# Antibody variants against a nucleoside triphosphate pyrophosphatase

The target was a nucleoside triphosphate pyrophosphatase from Candidatus Pelagibacteraceae.

Target sequence: MIKNIILASKSEIRKKILEKEGFDVRVEVSCVDEDIIKDSMKAEGATSISIAKSLAEHKANRISSRFSNLFVLGADQVLDFNNDQINKPNNLEEARFIMTKLQGQTHLLHSAVCVSKNGSMIWNYHETSTLKMKTISPKDLELYLEDVGIELMQKYGVYQIEGKGKKLFEKIDGDMNAIMGMPIVAVTNYFNQQA

Starting antibody Fv, with heavy (HC) and light (LC) chains each numbered sequentially: VH: QVQLVQSGAEVKKPGASVKVSCKASGYTFTNHGIHWVRQAPGQGLEWVGWIWPYNGNTFYAQKFRGRVTMTRDTSISTAYMELSRLRSDDTAVYYCARNSTGNFPFGIGYWGRGTLVTVSS VL: QAVLTQPPSVSGAPGQRVTISCTGSSSNIGAGQYVHWYQQLPGTAPKLLIYGKDNRPSGVPDRFSGSKSGTSASLAITGLQAEDEADYYCQSYDNSLDDDVFGGGTQLTVL

This is the structural model for those sequences.
Amino acid sequence: MIKNIILASKSEIRKKILEKEGFDVRVEVSCVDEDIIKDSMKAEGATSISIAKSLAEHKANRISSRFSNLFVLGADQVLDFNNDQINKPNNLEEARFIMTKLQGQTHLLHSAVCVSKNGSMIWNYHETSTLKMKTISPKDLELYLEDVGIELMQKYGVYQIEGKGKKLFEKIDGDMNAIMGMPIVAVTNYFNQQA
Amino acid sequence: QVQLVQSGAEVKKPGASVKVSCKASGYTFTNHGIHWVRQAPGQGLEWVGWIWPYNGNTFYAQKFRGRVTMTRDTSISTAYMELSRLRSDDTAVYYCARNSTGNFPFGIGYWGRGTLVTVSS
Amino acid sequence: QAVLTQPPSVSGAPGQRVTISCTGSSSNIGAGQYVHWYQQLPGTAPKLLIYGKDNRPSGVPDRFSGSKSGTSASLAITGLQAEDEADYYCQSYDNSLDDDVFGGGTQLTVL
Repeated sequence: MIKNIILASKSEIRKKILEKEGFDVRVEVSCVDEDIIKDSMKAEGATSISIAKSLAEHKANRISSRFSNLFVLGADQVLDFNNDQINKPNNLEEARFIMTKLQGQTHLLHSAVCVSKNGSMIWNYHETSTLKMKTISPKDLELYLEDVGIELMQKYGVYQIEGKGKKLFEKIDGDMNAIMGMPIVAVTNYFNQQA
Repeated sequence: QVQLVQSGAEVKKPGASVKVSCKASGYTFTNHGIHWVRQAPGQGLEWVGWIWPYNGNTFYAQKFRGRVTMTRDTSISTAYMELSRLRSDDTAVYYCARNSTGNFPFGIGYWGRGTLVTVSS
Repeated sequence: QAVLTQPPSVSGAPGQRVTISCTGSSSNIGAGQYVHWYQQLPGTAPKLLIYGKDNRPSGVPDRFSGSKSGTSASLAITGLQAEDEADYYCQSYDNSLDDDVFGGGTQLTVL
């Protein structure tokens, strides 16, 4: 059973999820311009799933080319609303606009992972969660936006499901670890098969 | 402990204006919204409006738009409601009330004792 | 203005179960907007009893419960006690008016 992996992600929550499952995780961060890749793929009509899978692969391959015979795990997550990828907000007006679109509606989270070795992808996987957000009055939206703050939303998007964001939802259909960014069941099964 | 202390009872003539104050203590004033709710004698509750003390943004009930102004002074943790062109049917107890703590949807969790405004000729 | 309709009065004997209805429309409760419930004892300010639809604030006994279905909501009180004699109001948000709205109120009498 493989337990030593390189995580090509800055995400502390992804690292914690892996460590809780018994992985020894080394974090290696790459300077990847994800917005350029996303924008190029969107301009060519790529689906949100394809974008998430490609970003996971790009992160994994870039790190994997620097480490011989080590397993590198890349990950990415895309919020899809009506076949449109919703990006993180840059300011409070964008955050308000995104929340106004999502309130009372169902959106998808596509969580993608890629395992790479010696610069090449050797396995990938994705899983989709369905989330129905509660209807939110304009007053409650103003209070939510201030309570979270734009700095956190620029970093994590308009909600974090583990924290204050959990009460936003009428219904959550999906694995909580995958919603937080790591489809851990599939990852664990993959590495168990590699021993 | 959260407290909302309102100004005293007022007697006004039709056509006048009234300004009710609501001094908050026991919490950070700019972290929670303030509702104004009135209750005419023997009648039910009626929402007048809401102010967000952080930035001063307001939402007014459709019935009161054009006659009500809600303001705040963050230096003294005080919210105000001013109602103009008073009529006899504006006679009511006016409550200020703070949103509850925690996550949404936010109820109205903390209420002042009310201010009786009497409008008579 | 009763955008939300409540029965004017309900009654029950000690120990019984009573329900108080709150009937809205597709522009408020039916649009998925919240339902809050308030208890008002004689001569006092209202007190938040239920929020969201079915959540109890700390200190509210579990014999008070709320529910929501379609365009309507209900407050249930089990094990009725004399101290429950009060007026009860529902509250929601109406998308068409762009206002918070209260029900007309229900007077509960304990016999």

All structures and binding effects came from computing and assessing modelled interfaces, and none was measured.

## Design 1: HC F106R

Arginine replaced HC Phe106, which lay against target Asp140 and Leu143 in the starting design, the first baseline. Predicted affinity fell steeply, and the change was dropped. No reliable pose emerged, but a flexible cation probably made a poor substitute for a ring covering leucine, even with an acid nearby.

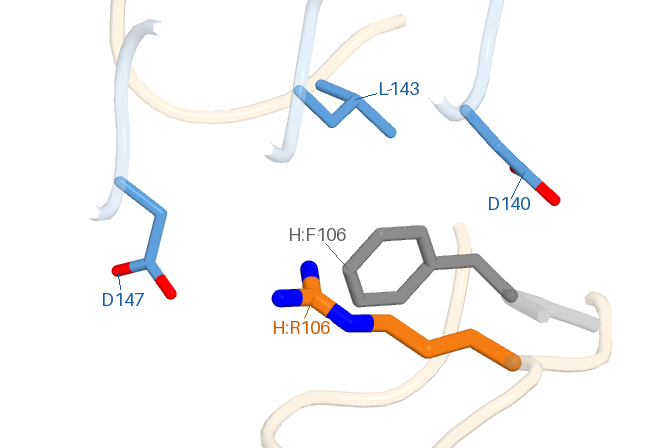
HC F106R overlaid on the baseline pose, with the old side chain gray, the new one orange, and target Asp140, Leu143 and Asp147 blue. Only one of the repeated predictions is pictured each time, with dashes for its possible hydrogen bonds; the discussion ignores those that don't recur across predictions.

## Design 2: HC F104M and LC Y93F

HC Phe104, touching target Ile136, Asp140 and Leu168, became methionine, while LC Tyr93, against target Ser137 and Pro138, lost its hydroxyl. Predicted binding was much weaker, and the baseline stood. The antibody could not be placed with confidence; either the missing ring or the missing hydroxyl may have mattered.

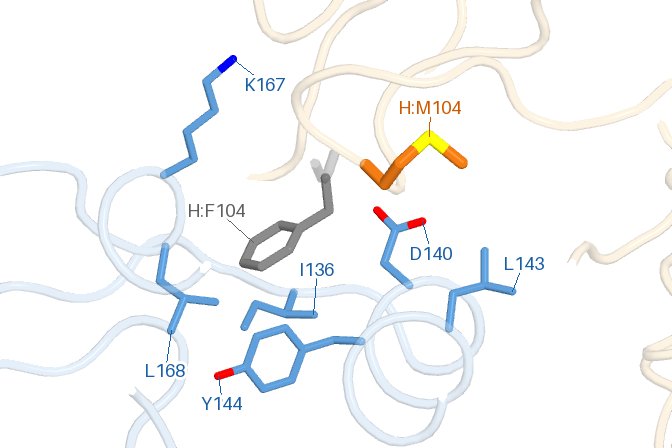
HC F104M overlaid on the baseline pose near target Ile136, Asp140 and Leu168.

## Design 3: HC F59E

Glutamate replaced HC Phe59, which rested on target Pro138 and Lys139. The predicted effect was strongly negative, so phenylalanine stayed. The pose was uncertain, but covering the proline and the lysine's hydrocarbon stem was probably worth more than offering that lysine another acid.

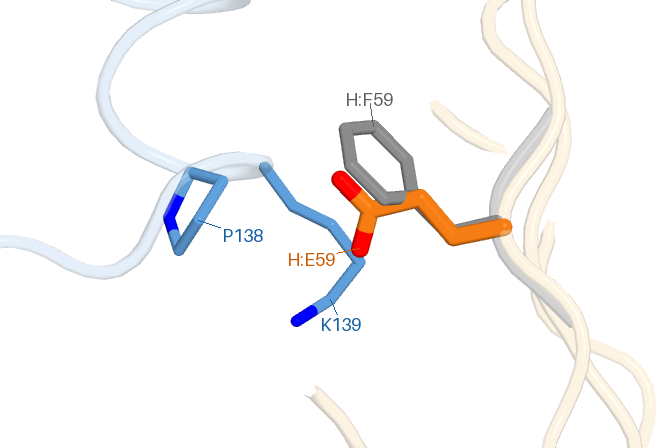
HC F59E overlaid on the baseline pose beside target Pro138 and Lys139.

## Design 4: LC Y34D and LC N55D

Aspartates replaced LC Tyr34, which grazed target Ser137, Lys139 and Asp140, and LC Asn55, which had no consistent partner. This design was predicted to bind more tightly and became the baseline.

LC Asp34 formed a salt bridge with target Lys134, and LC Asp55 another with target Lys167. Together these apparently outweighed two costs: LC Asp34 sat near the like charge of target Asp140, and HC Asn103 lost its packing against target Lys167.

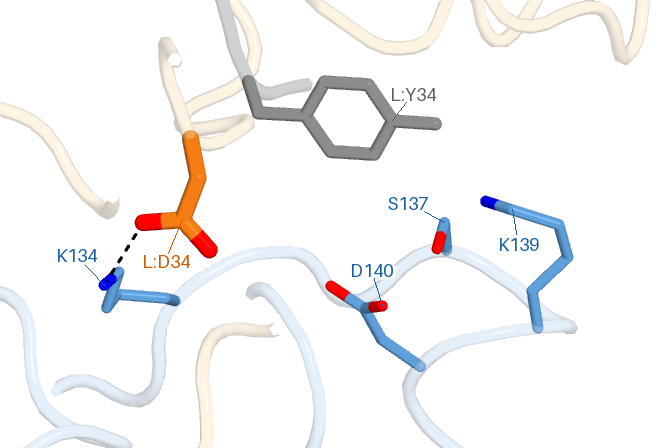
LC Y34D among target Lys134, Ser137, Lys139 and Asp140.

## Design 5: LC G52N and LC D55G

In CDR-L2, LC Gly52, which skimmed target Lys134, became asparagine, and LC Asp55, paired with target Lys167, became glycine. Predicted affinity fell sharply, and neither change was kept. No dependable pose was found. Losing the salt bridge was one plausible cause, and crowding at LC position 52 another.

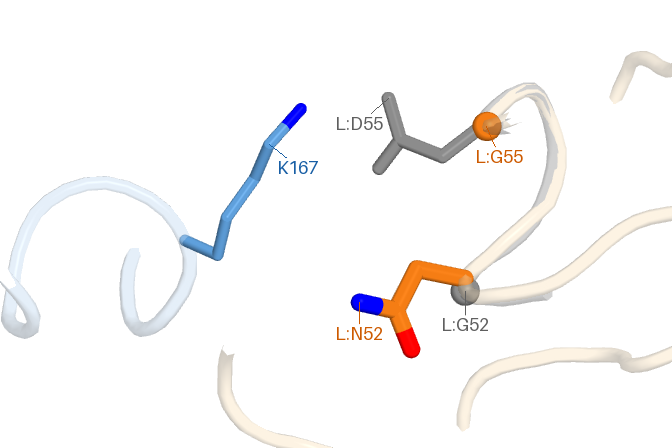
LC G52N and LC D55G overlaid on the baseline pose, with target Lys167.

## Design 6: HC G102R and HC F104L

Arginine replaced HC Gly102, at the fringe of target Asp147. Leucine replaced HC Phe104, which now contacted target Lys134, Ile136, Asp140, Lys167 and Leu168. Predicted binding was essentially unchanged, and the baseline was retained.

HC Arg102 formed no salt bridge. HC Leu104 met target Asp140, Tyr144 and Leu168, perhaps preserving enough hydrophobic contact. Elsewhere, HC Asn99 left target Leu143, while LC Asp34 no longer lay close to target Asp140.

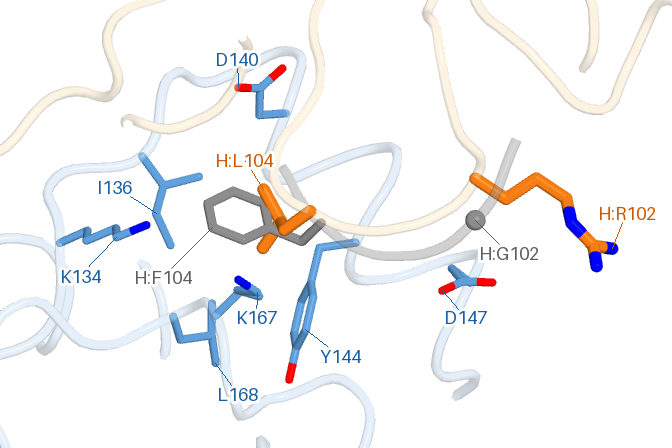
HC F104L and HC G102R with target Asp140, Tyr144, Asp147 and Leu168.

## Design 7: HC F104I and LC Q33N

Isoleucine replaced HC Phe104 in the same patch, and LC Gln33, against target Thr135, was shortened to asparagine. The pair was predicted to weaken binding and was set aside. The antibody adopted a different pose, with HC Ile104 lacking stable contacts and LC Asn33 hydrogen-bonded to target Tyr190. Isoleucine's branch near the backbone may have fitted poorly, though its effect was not isolated.

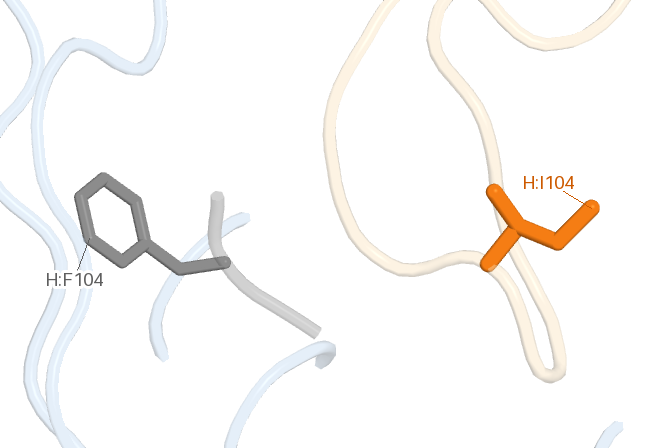
HC F104I, with the baseline antibody overlaid on the new pose and no target residue near enough to draw.

## Design 8: HC W52F and HC G102T

HC Trp52, lying on target Leu143 and Glu146, became phenylalanine, and HC Gly102, beside target Asp147, became threonine. Predicted affinity rose, and both changes were carried forward.

The smaller ring kept both partners and added target Glu142, while HC Thr102 remained peripheral. LC Asp34 also ceased to crowd target Asp140. Better packing or reduced repulsion could have helped, but neither change could be credited alone.

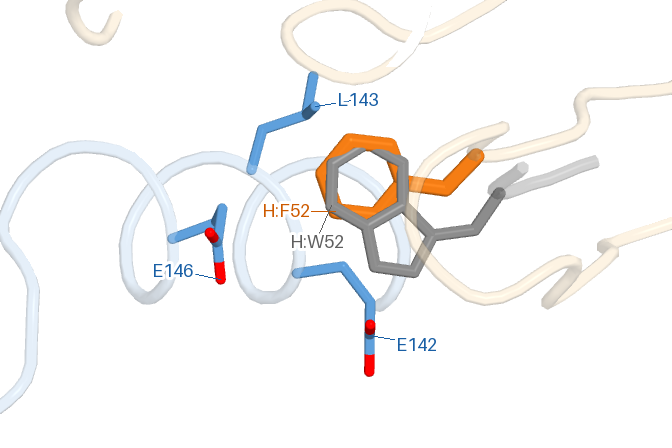
HC W52F beside target Glu142, Leu143 and Glu146.

## Design 9: HC F52W and HC N103S

HC Phe52, against target Glu142, Leu143 and Glu146, reverted to tryptophan. Serine replaced HC Asn103, which only brushed target Asp147 and Lys164. Predicted binding was stronger, making this the baseline.

HC Ser103 hydrogen-bonded to target Asp147, although HC Trp52 gave up target Glu142 and HC Asn99 lost target Leu143. A short hydroxyl donor probably suited the carboxylate, but the returning tryptophan may also have contributed.

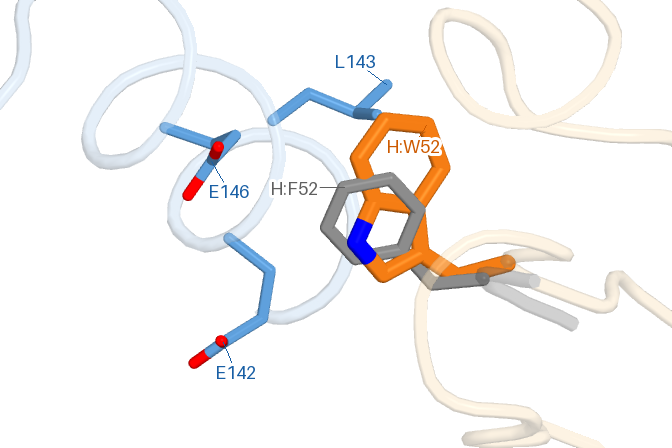
HC F52W beside target Glu142, Leu143 and Glu146.

## Design 10: HC F59E and HC F104E

Glutamates replaced HC Phe59, on target Pro138 and Lys139, and HC Phe104, in the patch around target Ile136 and Leu168. The design was predicted to bind far more weakly and was discarded. It gave no trustworthy pose. HC F59E had already been unfavorable alone, and the second acid probably faced both nonpolar surface and repulsion from target Asp140.

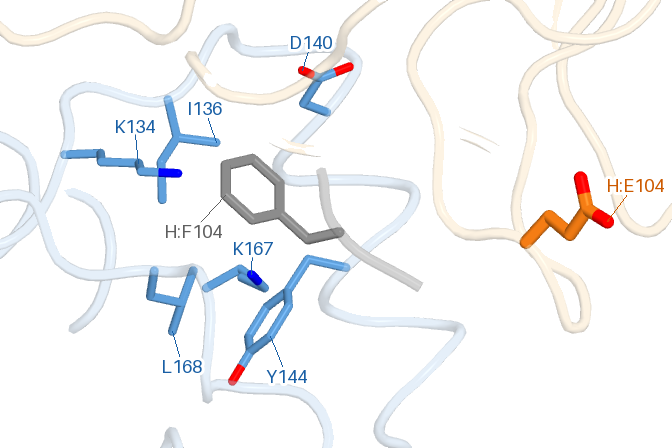
HC F104E overlaid on the baseline pose near target Ile136, Asp140 and Leu168.

## Design 11: LC G32H and LC D34Y

Histidine replaced LC Gly32, whose backbone hydrogen-bonded to that of target Thr135, and tyrosine replaced LC Asp34, the partner of target Lys134. Predicted affinity fell a long way, leaving the baseline in place.

LC His32 touched target Glu170 and LC Tyr34 hydrogen-bonded to target Lys139. These contacts apparently could not repay the lost backbone bond and salt bridge. The bond between HC Ser103 and target Asp147 disappeared too.

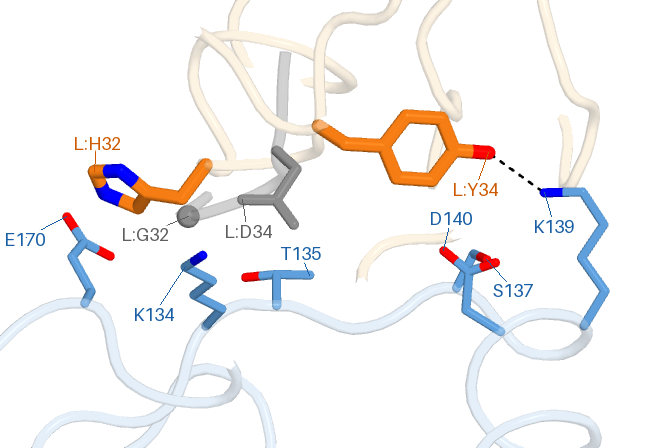
LC G32H and LC D34Y with target Lys134, Thr135, Lys139 and Glu170.

## Design 12: HC F104L and HC F106Y

Leucine again replaced the broadly packed HC Phe104, while HC Phe106, on target Asp140 and Leu143, gained a hydroxyl. The predicted effect was heavily negative, and both rings were retained unaltered.

HC Tyr106 kept its packing and bonded to the backbone of target Tyr144, but HC Ser103 and LC Gly32 lost their hydrogen bonds. Since HC Leu104 made the same contacts as in design 6, the hydroxyl was the likelier cause, perhaps by shifting the interface.

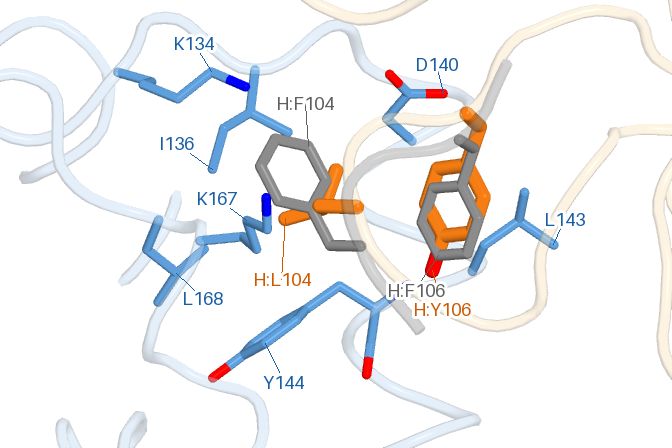
HC F104L and HC F106Y among target Asp140, Leu143, Tyr144 and Leu168.

## Design 13: HC F106K and LC G52E

Lysine replaced HC Phe106 over target Asp140 and Leu143, and glutamate replaced LC Gly52 at the edge of target Lys134. The changes were predicted to weaken binding greatly and were dropped. No convincing pose resulted, although each new charge had a potential partner. As in design 1, losing the nonpolar ring was a likely cost.

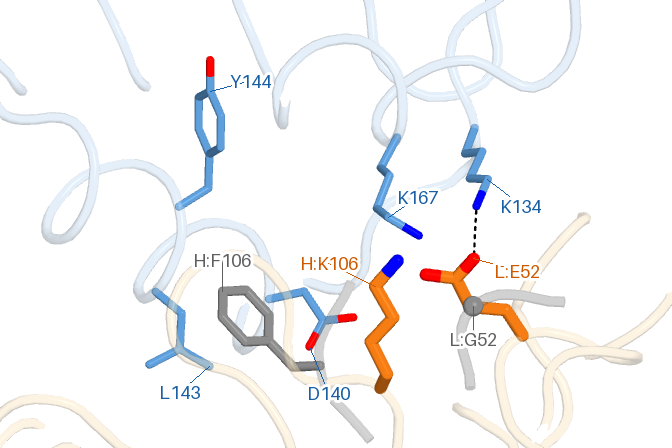
HC F106K and LC G52E overlaid on the baseline pose near target Lys134, Asp140 and Leu143.

## Design 14: HC F106L and LC D34W

HC Phe106, against target Asp140 and Leu143, became leucine, and LC Asp34, bridged to target Lys134, became tryptophan. Predicted binding was far weaker, so the baseline held.

HC Leu106 retained only target Leu143. LC Trp34 lay on target Lys134 and Asp140 and bonded to the backbone of target Lys167, but offered no charge. HC Trp52, Tyr54 and Ser103 all lost contacts, suggesting that the redistributed bulk disturbed the wider fit.

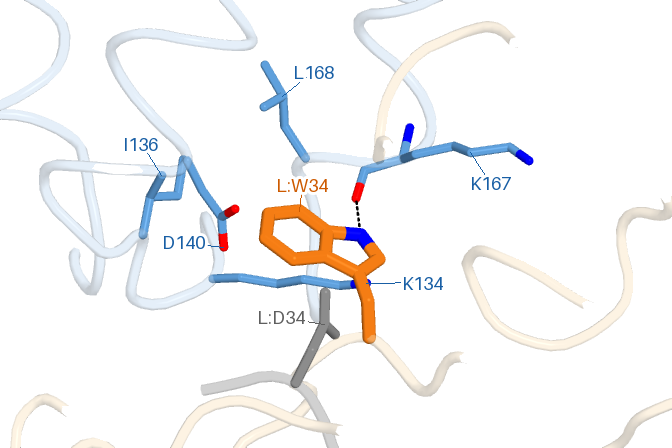
LC D34W with target Lys134, Asp140 and Lys167.

## Design 15: HC T102L and LC N95D

Leucine replaced HC Thr102 and aspartate replaced LC Asn95, residues in glancing contact with target Asp147 and Thr135, respectively. Predicted affinity fell, and neither change was adopted. Both new residues remained marginal, so the contacts did not explain the result.

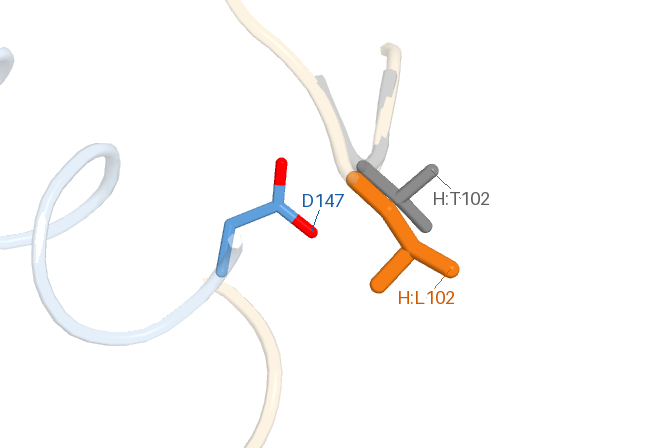
HC T102L beside target Asp147.

## Design 16: LC Q33S

Serine replaced LC Gln33, which leaned on target Thr135. This single change was predicted to strengthen binding and was kept. LC Ser33 scarcely reached that threonine, but LC Tyr93 now packed against it, while HC Tyr54 lost target Glu146. The smaller side chain may have let the light-chain loops settle more favorably.

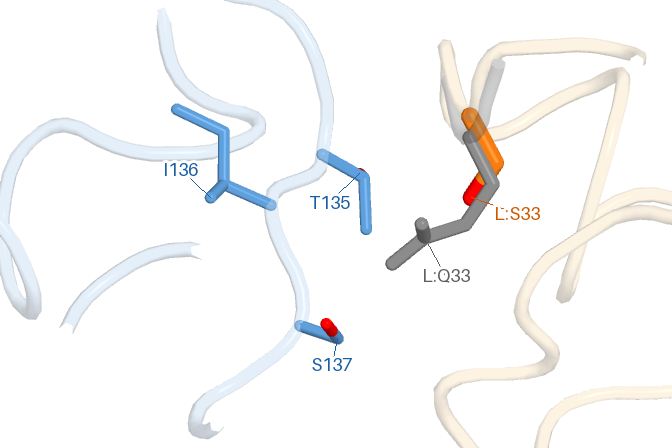
LC Q33S near target Thr135, Ile136 and Ser137.

## What the predictions favored

Design 16 was the best overall and was predicted to bind far more tightly than the start. It carried HC G102T and N103S with LC Q33S, Y34D and N55D.

Final sequence: VH: QVQLVQSGAEVKKPGASVKVSCKASGYTFTNHGIHWVRQAPGQGLEWVGWIWPYNGNTFYAQKFRGRVTMTRDTSISTAYMELSRLRSDDTAVYYCARNSTTSFPFGIGYWGRGTLVTVSS VL: QAVLTQPPSVSGAPGQRVTISCTGSSSNIGAGSDVHWYQQLPGTAPKLLIYGKDDRPSGVPDRFSGSKSGTSASLAITGLQAEDEADYYCQSYDNSLDDDVFGGGTQLTVL

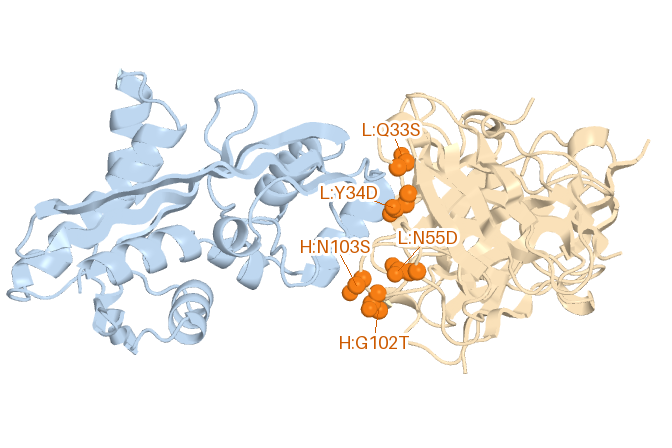
The final complex, with the target pale blue, the antibody pale orange, and side chains differing from the start as orange spheres.

The predictions favored an aromatic core. HC Trp50, Trp52, Phe59 and Phe106 covered the target helix from Pro138 to Glu146, while HC Phe104 and LC Tyr93 met the adjoining loops. Around this core they favored acids facing lysines: LC Asp34, Asp55 and Asp100 paired with target Lys134, Lys167 and Lys139, respectively. Small residues completed the fit, with HC Ser103 bonding to target Asp147, and LC Ala31 and Gly32 holding target Thr135 through their backbones, next to LC Ser33.

The predictions argued against charges at HC positions 59, 104 and 106, bulk at LC positions 32 and 34, and removal of the salt bridges, although much of this evidence came from paired changes. New hydrogen bonds were no remedy when established contacts were lost along the way.